# Tuning a minibinder against a family 2 glycosyltransferase

The target was a family 2 glycosyltransferase from Lentilactobacillus hilgardii.

Target sequence: MATHAPLVTISIPAYNLGSYLEKTLNSVFKQTYQNFEILLVDDASTDHTAEVIAKFAEQDDRIKPHFFKEHEGVSKARNYAIDNARGGI

Starting binder: MKELRKFLRNVLKAFLEMLEELLENLPDDEEAITALFNMYQAPDGDLFIFASPYKSSSSSSSSSSIEAYREELEESIEELKRAIEELEQ

Folding the sequences together gives this model.
């Protein structure tokens, strides 16, 4: 029987989430389900959010980071995450 | 499927914890927190979770505007609690 393990894409547009994001990401990685990816879109944060995102992306290829050059707002960050979560075609 | 439901439930619990911490630490000053949460299944069976716990300074707002943001966050917390309960069935 082919394994039916659907991909779960978790899209997190982030602006100034700091350590809140780190705590949440650690909780996700504790799980035994493995077929997931996390799209982290940093909306030009002014705190250490971008550093947290970069740290996790170095440690796990399932983290897909993207860093805006300037603050675009939650709607544009969310739309980027949606567009890039579709996968293939 | 049992592993997937457990994964989803635990991911939602992690976001709930983040939102509850943000609500407890919501400053009296001009910061606002926007929380958007969506989960849906794509036609090919993949799952998407969009979580936007956005800490924002859109805060030329009065105290009544801060109360509106607080109520919005509380509603998001309640929606998340209901989604978690559905996954525990």
């Amino acid at each position: 029987m082919a394994t039916h393990a659907p991909l779960v894409t978790i899209s997190i547009p982030a602006y100034n989430l700091g350590s809140y994001l780190e705590k949440t990401l650690n909780s996700v990685f504790k799980q035994t389900y493995q077929n997931f990816e996390i799209l982290l879109v940093d909306d030009a944060s002014t705190d250490h959010t971008a550093e947290v995102i970069a740290k996790f992306a170095e440690q796990d290829d399932r983290i897909k980071p993207h860093f805006f050059k300037e603050h675009e707002g939650v709607s544009k960050a969310r739309n980027y995450a949606i567009d890039n979560a579709r996968g293939g075609i | 499927m049992k592993e997937l439901r457990k994964f989803l439930r635990n991911v939602l619990k992690a976001f709930l914890e983040m939102l509850e911490e943000l609500l407890e630490n919501l400053p009296d000053d001009e910061e606002a927190i926007t929380a958007l949460f969506n989960m849906y299944q794509a036609p090919d069976g993949d799952l998407f979770i969009f979580a936007s716990p956005y800490k924002s300074s859109s805060s030329s707002s009065s105290s009544s505007s801060i109360e509106a943001y607080r109520e919005e966050l509380e509603e998001s917390i309640e929606e998340l609690k209901r989604a978690i309960e559905e996954l525990e069935q």

All structures and binding outcomes described here were computed, not measured.

## Candidate 1: L36N, Y54M

L36N and Y54M left predicted affinity about level, so the starting binder remained the parent. On the binder's second strand, methionine lost the tyrosine's hydrogen bond to target D43 but still lay against target P13, Y15 and V74, which may have sufficed. Binder position 36 only grazed target R78 with either side chain.

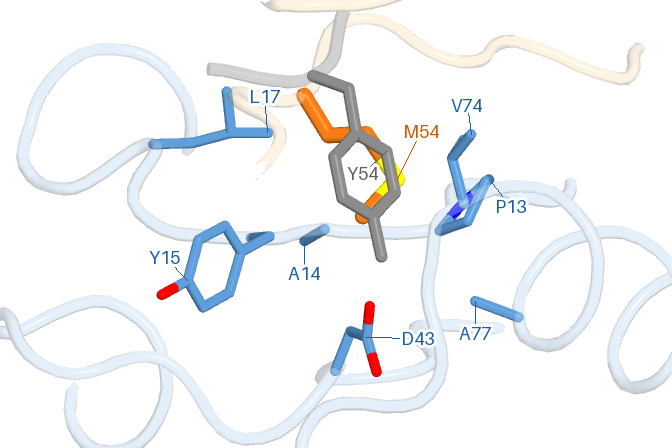
Y54M near target P13, Y15, D43 and V74, with the old side chain gray, the new one orange and target residues blue. Dashes in these pictures mark polar contacts in a single prediction; some don't hold up in repeat predictions, and the text doesn't count them.

## Candidate 2: M1S, I49L, P53A

With M1S, I49L and P53A, predicted binding was stronger, and this became the parent. Binder L49 kept the backbone hydrogen bonds to target T9 and S11 and the contact with I10, though not V8. Alanine touched target L17 as proline had, and could offer a backbone NH for strand pairing, which proline lacks. Binder position 1 had no lasting contact. No single change could be credited.

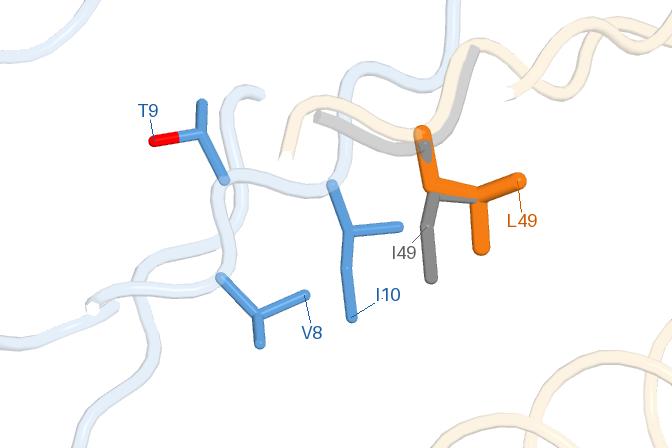
I49L beside target V8, T9 and I10.

## Candidate 3: E21K, A51V, K55E

E21K, A51V and K55E were predicted to diminish binding and were dropped. On the binder's first helix, K21 replaced a salt bridge to target K23 with a like-charge pairing. Binder E55 lost the hydrogen bonds to target Y15 and N16. Together these losses plausibly outweighed the valine's new contact with target I12.

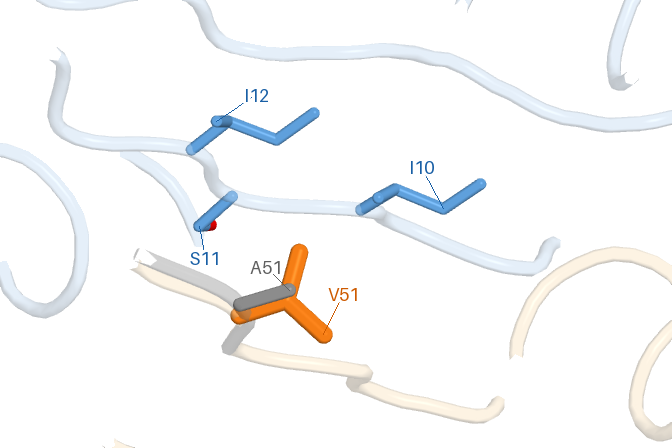
A51V beside target I10, S11 and I12.

## Candidate 4: A51F, K55R

After A51F and K55R, predicted affinity rose, and both were kept. Their backbone bonds to target S11 and Y15 persisted, although one to target N16 disappeared. Binder F15 regained contact with target I10, I12 and T24, while binder F7 left target I10. The benefit may therefore have come indirectly, through a better seated helix.

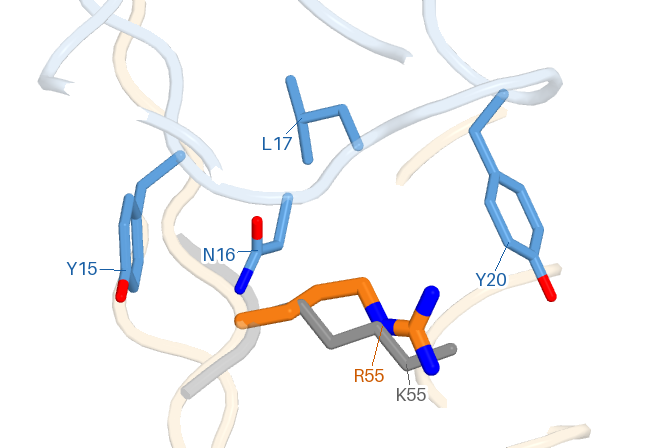
K55R near target Y15, N16, L17 and Y20.

## Candidate 5: F7V, L36D, R55Y

F7V, L36D and R55Y gave weaker predicted binding, so the parent stayed. Binder F7 had spanned target V8, V28, Q31, Y33 and F36, whereas valine reached only Y33. Uncovering this largely hydrophobic patch probably cost more than binder D36 earned from its salt bridge with target R78. Binder Y55 kept the arginine's contacts.

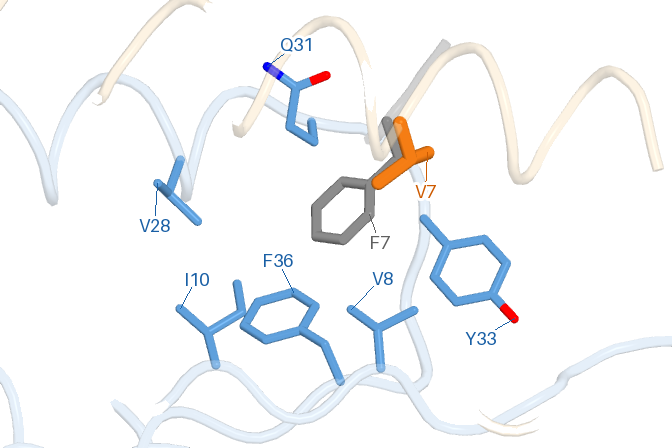
F7V among target V8, V28, Q31, Y33 and F36.

## Candidate 6: E21D, N25E

E21D and N25E made little difference to predicted binding and were not adopted. The shorter aspartate still formed the salt bridge with target K23. Binder E25 gained a hydrogen bond to target Y20, perhaps worth little because water competes for such bonds.

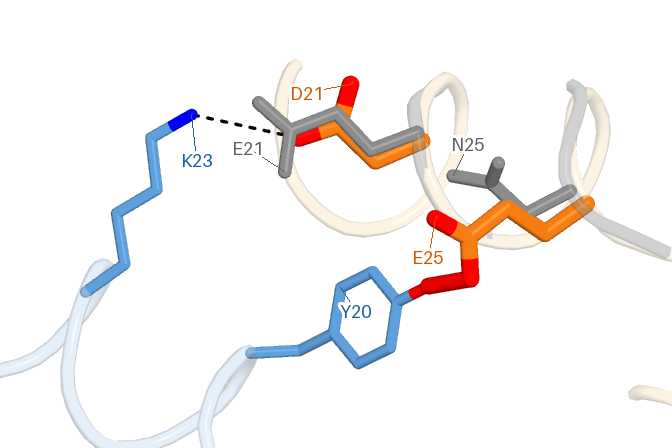
E21D and N25E beside target Y20 and K23.

## Candidate 7: L4A, F50M, Y54M

With L4A, F50M and Y54M, predicted affinity held steady, and the parent was retained. Alanine still touched target P6 and Y33, and binder M50 added target I82 to the ring's former contacts. Binder M54 lost target D43, H71 and G73. Either those contacts mattered little or gains elsewhere offset them.

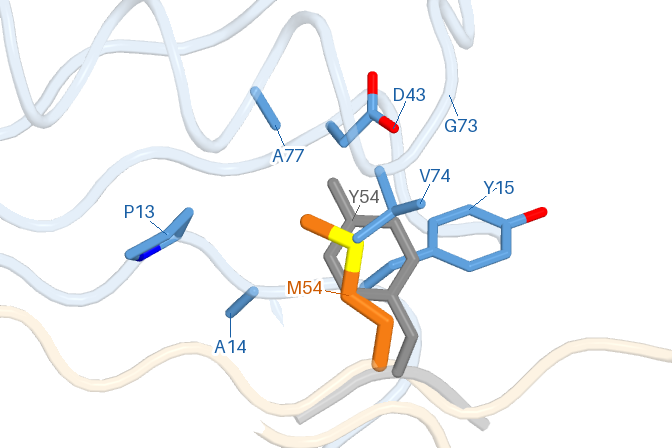
Y54M near target P13, Y15, D43, G73 and V74.

## Candidate 8: L4W, E21Q, Y54L

L4W, E21Q and Y54L were predicted to be roughly neutral and were set aside. Tryptophan met the same target residues as leucine, P6 and Y33. Glutamine gave up the salt bridge to target K23, and binder L54 retained only target Y15 and V74. Neither the bridge nor the tyrosine's hydrogen bond appeared essential.

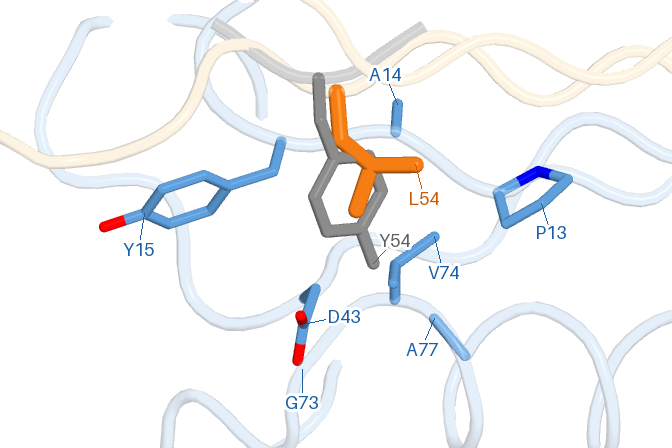
Y54L near target P13, Y15, D43 and V74.

## Candidate 9: L4D, F7M, L49K

On making L4D, F7M and L49K, predicted affinity fell sharply, and the parent stood. The binder could not be placed reliably, so its new contacts were unknown. Charges had replaced leucines facing target P6 and Y33, and target V8 and I10. The cost of burying charge against such nonpolar surfaces was a likely cause.

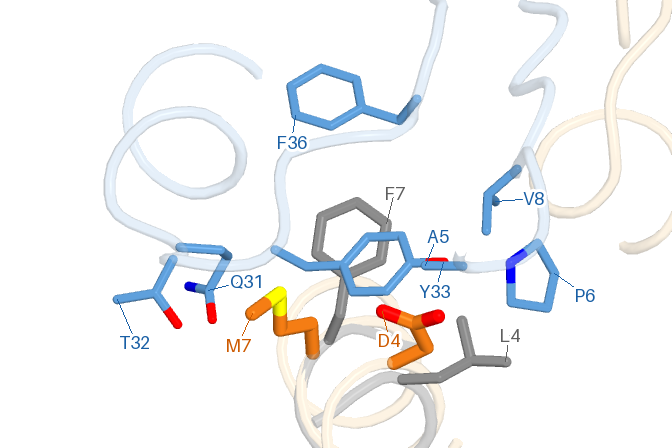
F7M and L4D, laid onto the parent's pose, near target P6, V8, Y33 and F36.

## Candidate 10: F7M, E21V, L47Y

F7M, E21V and L47Y left predicted binding much the same and were not kept. Methionine held the phenylalanine's contacts except target V28, suggesting that the charges were the larger problem in candidate 9. Valine stayed against target Y20 without the salt bridge, and tyrosine preserved the backbone pairing with target L7 and T9.

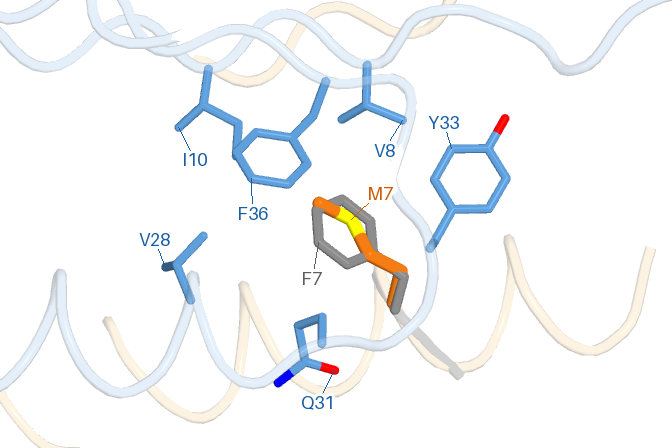
F7M among target V8, V28, Q31, Y33 and F36.

## Candidate 11: E21K, L22I, F50L

For E21K, L22I and F50L, predicted affinity hardly moved, and the parent carried on. Binder K21 and I22 both still touched target Y20, while binder L50 traded target R78 for I82. The salt bridge was lost again, so E21K alone seemed an unlikely explanation for candidate 3.

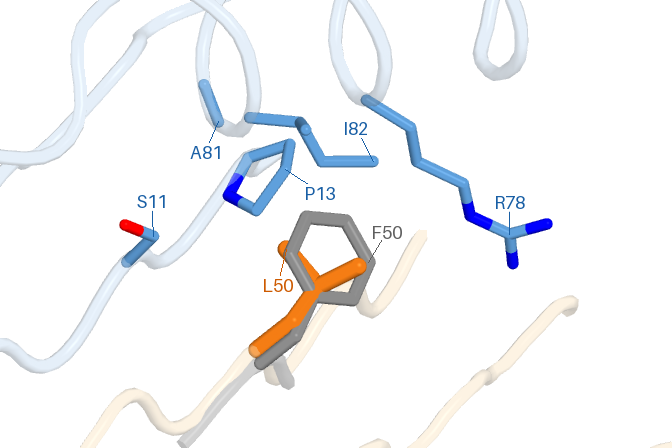
F50L near target S11, P13, R78 and I82.

## Candidate 12: Y40F, G45K, R55Q

Y40F, G45K and R55Q weakened predicted binding and were discarded. Their own contacts did not explain why: binder position 40 had no stable partner, 45 still only brushed target P6, and 55 kept target Y15 and N16. Nearby, binder A53 lost a backbone bond to target Y15, possibly a sign of looser strand pairing.

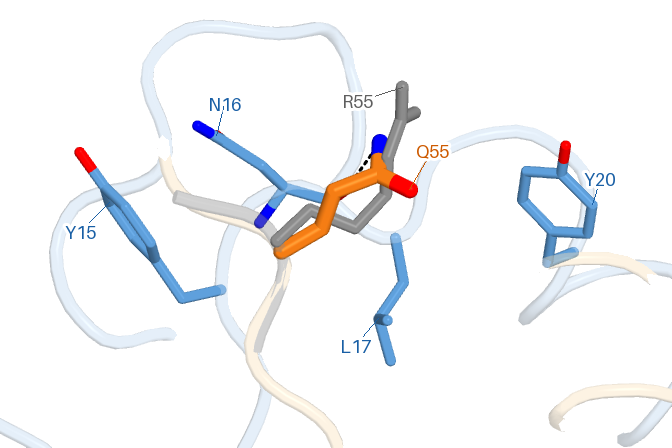
R55Q near target Y15, N16, L17 and Y20.

## Candidate 13: D46L, A53G

With D46L and A53G, predicted affinity fell, so neither went forward. Leucine lost the aspartate's hydrogen bond to the backbone of target L7 and most of its contact there. Glycine kept the backbone bonds to target P13 and Y15 but lacked a methyl group to reach L17. Its flexibility may also have destabilized the strand.

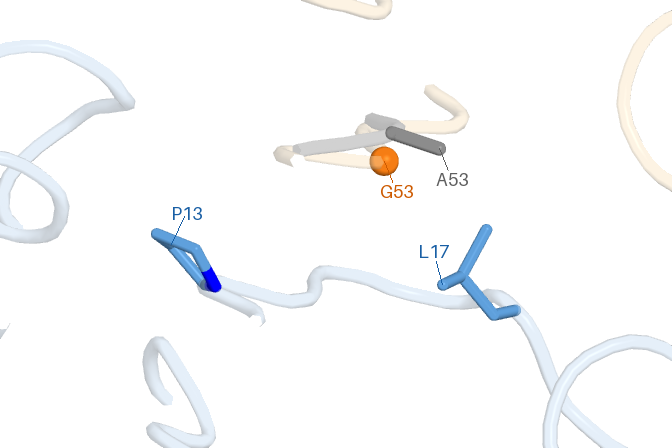
A53G beside target P13 and L17.

## Candidate 14: L4A, S52A, S56R

L4A, S52A and S56R were predicted to boost binding and formed the new parent. Arginine reached target Y15, where serine had made no lasting contact. Binder A52 stayed against target P13, perhaps suiting its nonpolar ring better. Binder A4 kept target P6 and Y33, as in the neutral candidate 7, making the strand changes the likelier contributors.

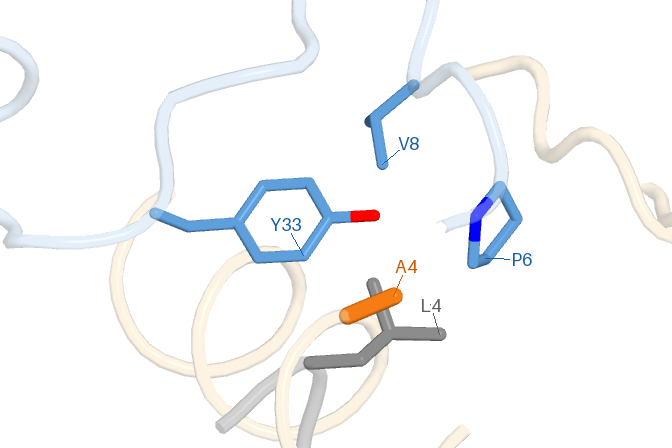
L4A near target P6, V8 and Y33.

## Candidate 15: E31S, D46S, L47F

E31S, D46S and L47F produced stronger predicted binding and were all carried forward. Phenylalanine maintained the strand pairing and extended the hydrophobic contact from target V8 to P6, a plausible gain. Binder S46 lost the hydrogen bond to target L7 but, unlike leucine earlier, stayed close against it. Binder position 31 remained outside the interface.

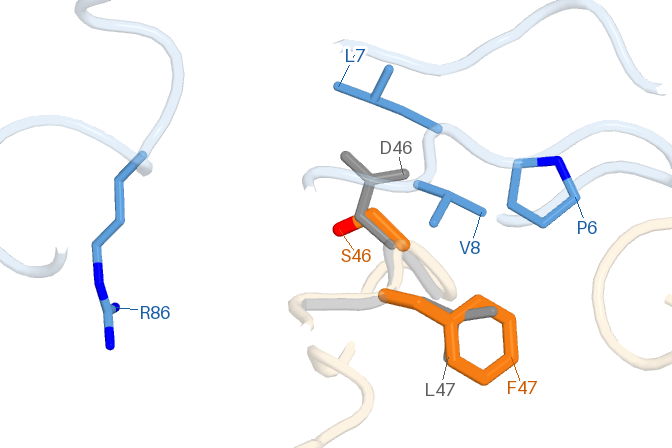
L47F and D46S near target P6, L7, V8 and R86.

## Candidate 16: A32S, L49I, A52S

After A32S, L49I and A52S, predicted binding was weaker, and the parent was kept. The contacts offered no explanation: binder position 49 still met target I10, 52 still met target P13, and 32 had no steady partner. Two changes reversed earlier substitutions, hinting that binder L49 or A52 fitted better, although A32S could have affected the fold.

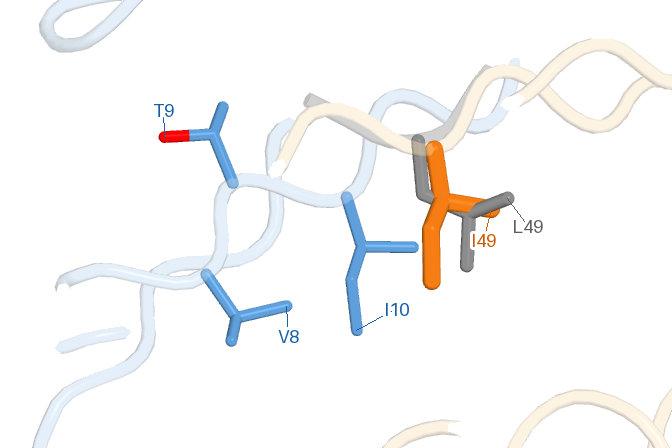
L49I beside target V8, T9 and I10.

## Candidate 17: E3D, L8E, L49K

E3D, L8E and L49K were predicted to diminish binding greatly and were rejected. Lysine kept the backbone bonds but lost target I10, and glutamate set a charge against nonpolar target V8. Binder D3 still touched target Y33, while binder M18 lost target L17 and T24. As in candidate 9, charge in the hydrophobic core of the interface was the probable cause, though L49K was never tested alone.

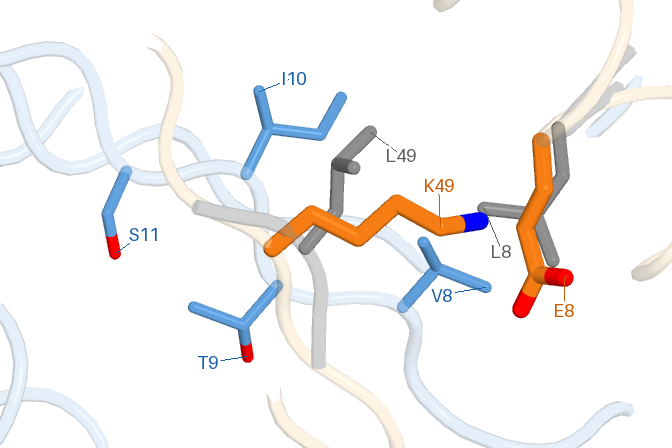
L49K and L8E near target V8, T9, I10 and S11.

## The best design

Candidate 15 was the best overall, with far stronger predicted binding than the start. It carried M1S, L4A, E31S, D46S, L47F, I49L, A51F, S52A, P53A, K55R and S56R.

Final sequence: SKEARKFLRNVLKAFLEMLEELLENLPDDESAITALFNMYQAPDGSFFLFFAAYRRSSSSSSSSSIEAYREELEESIEELKRAIEELEQ

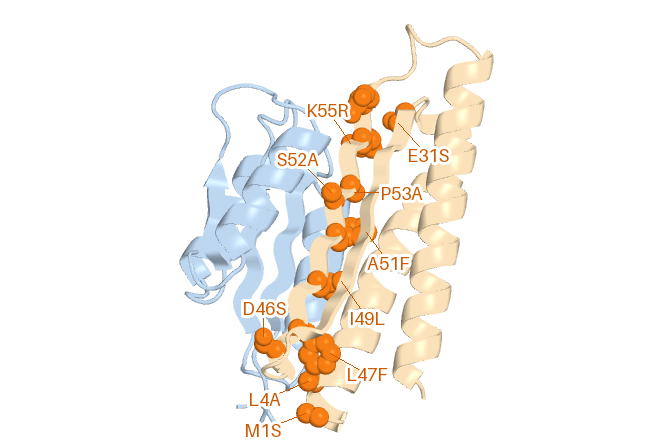
The final complex, with the target pale blue, the binder pale orange and side chains that differ from the start as orange spheres.

## What this target wants

The predictions favored a binder strand, positions 47 to 55, paired through its backbone with target L7 to Y15. The best combination placed binder F47 against target P6 and V8, binder L49 against target I10, and alanines at 52 and 53 against target P13 and L17. Binder F51, R55 and R56 also arrived with improvements, though never alone.

On the binder's helix, they favored a large nonpolar residue at 7, phenylalanine or methionine, with L8, V11, F15 and M18 continuing the hydrophobic face. Binder position 21 accepted varied chemistry, and 4, 50 and 54 accepted several hydrophobic side chains.

The changes to avoid, judging from the combinations tried, were charges at binder positions 4, 8 and especially 49, a small residue at 7, and glycine at 53. Overall, predicted affinity seemed to depend more on strand pairing and nonpolar coverage than on any one salt bridge or side-chain hydrogen bond.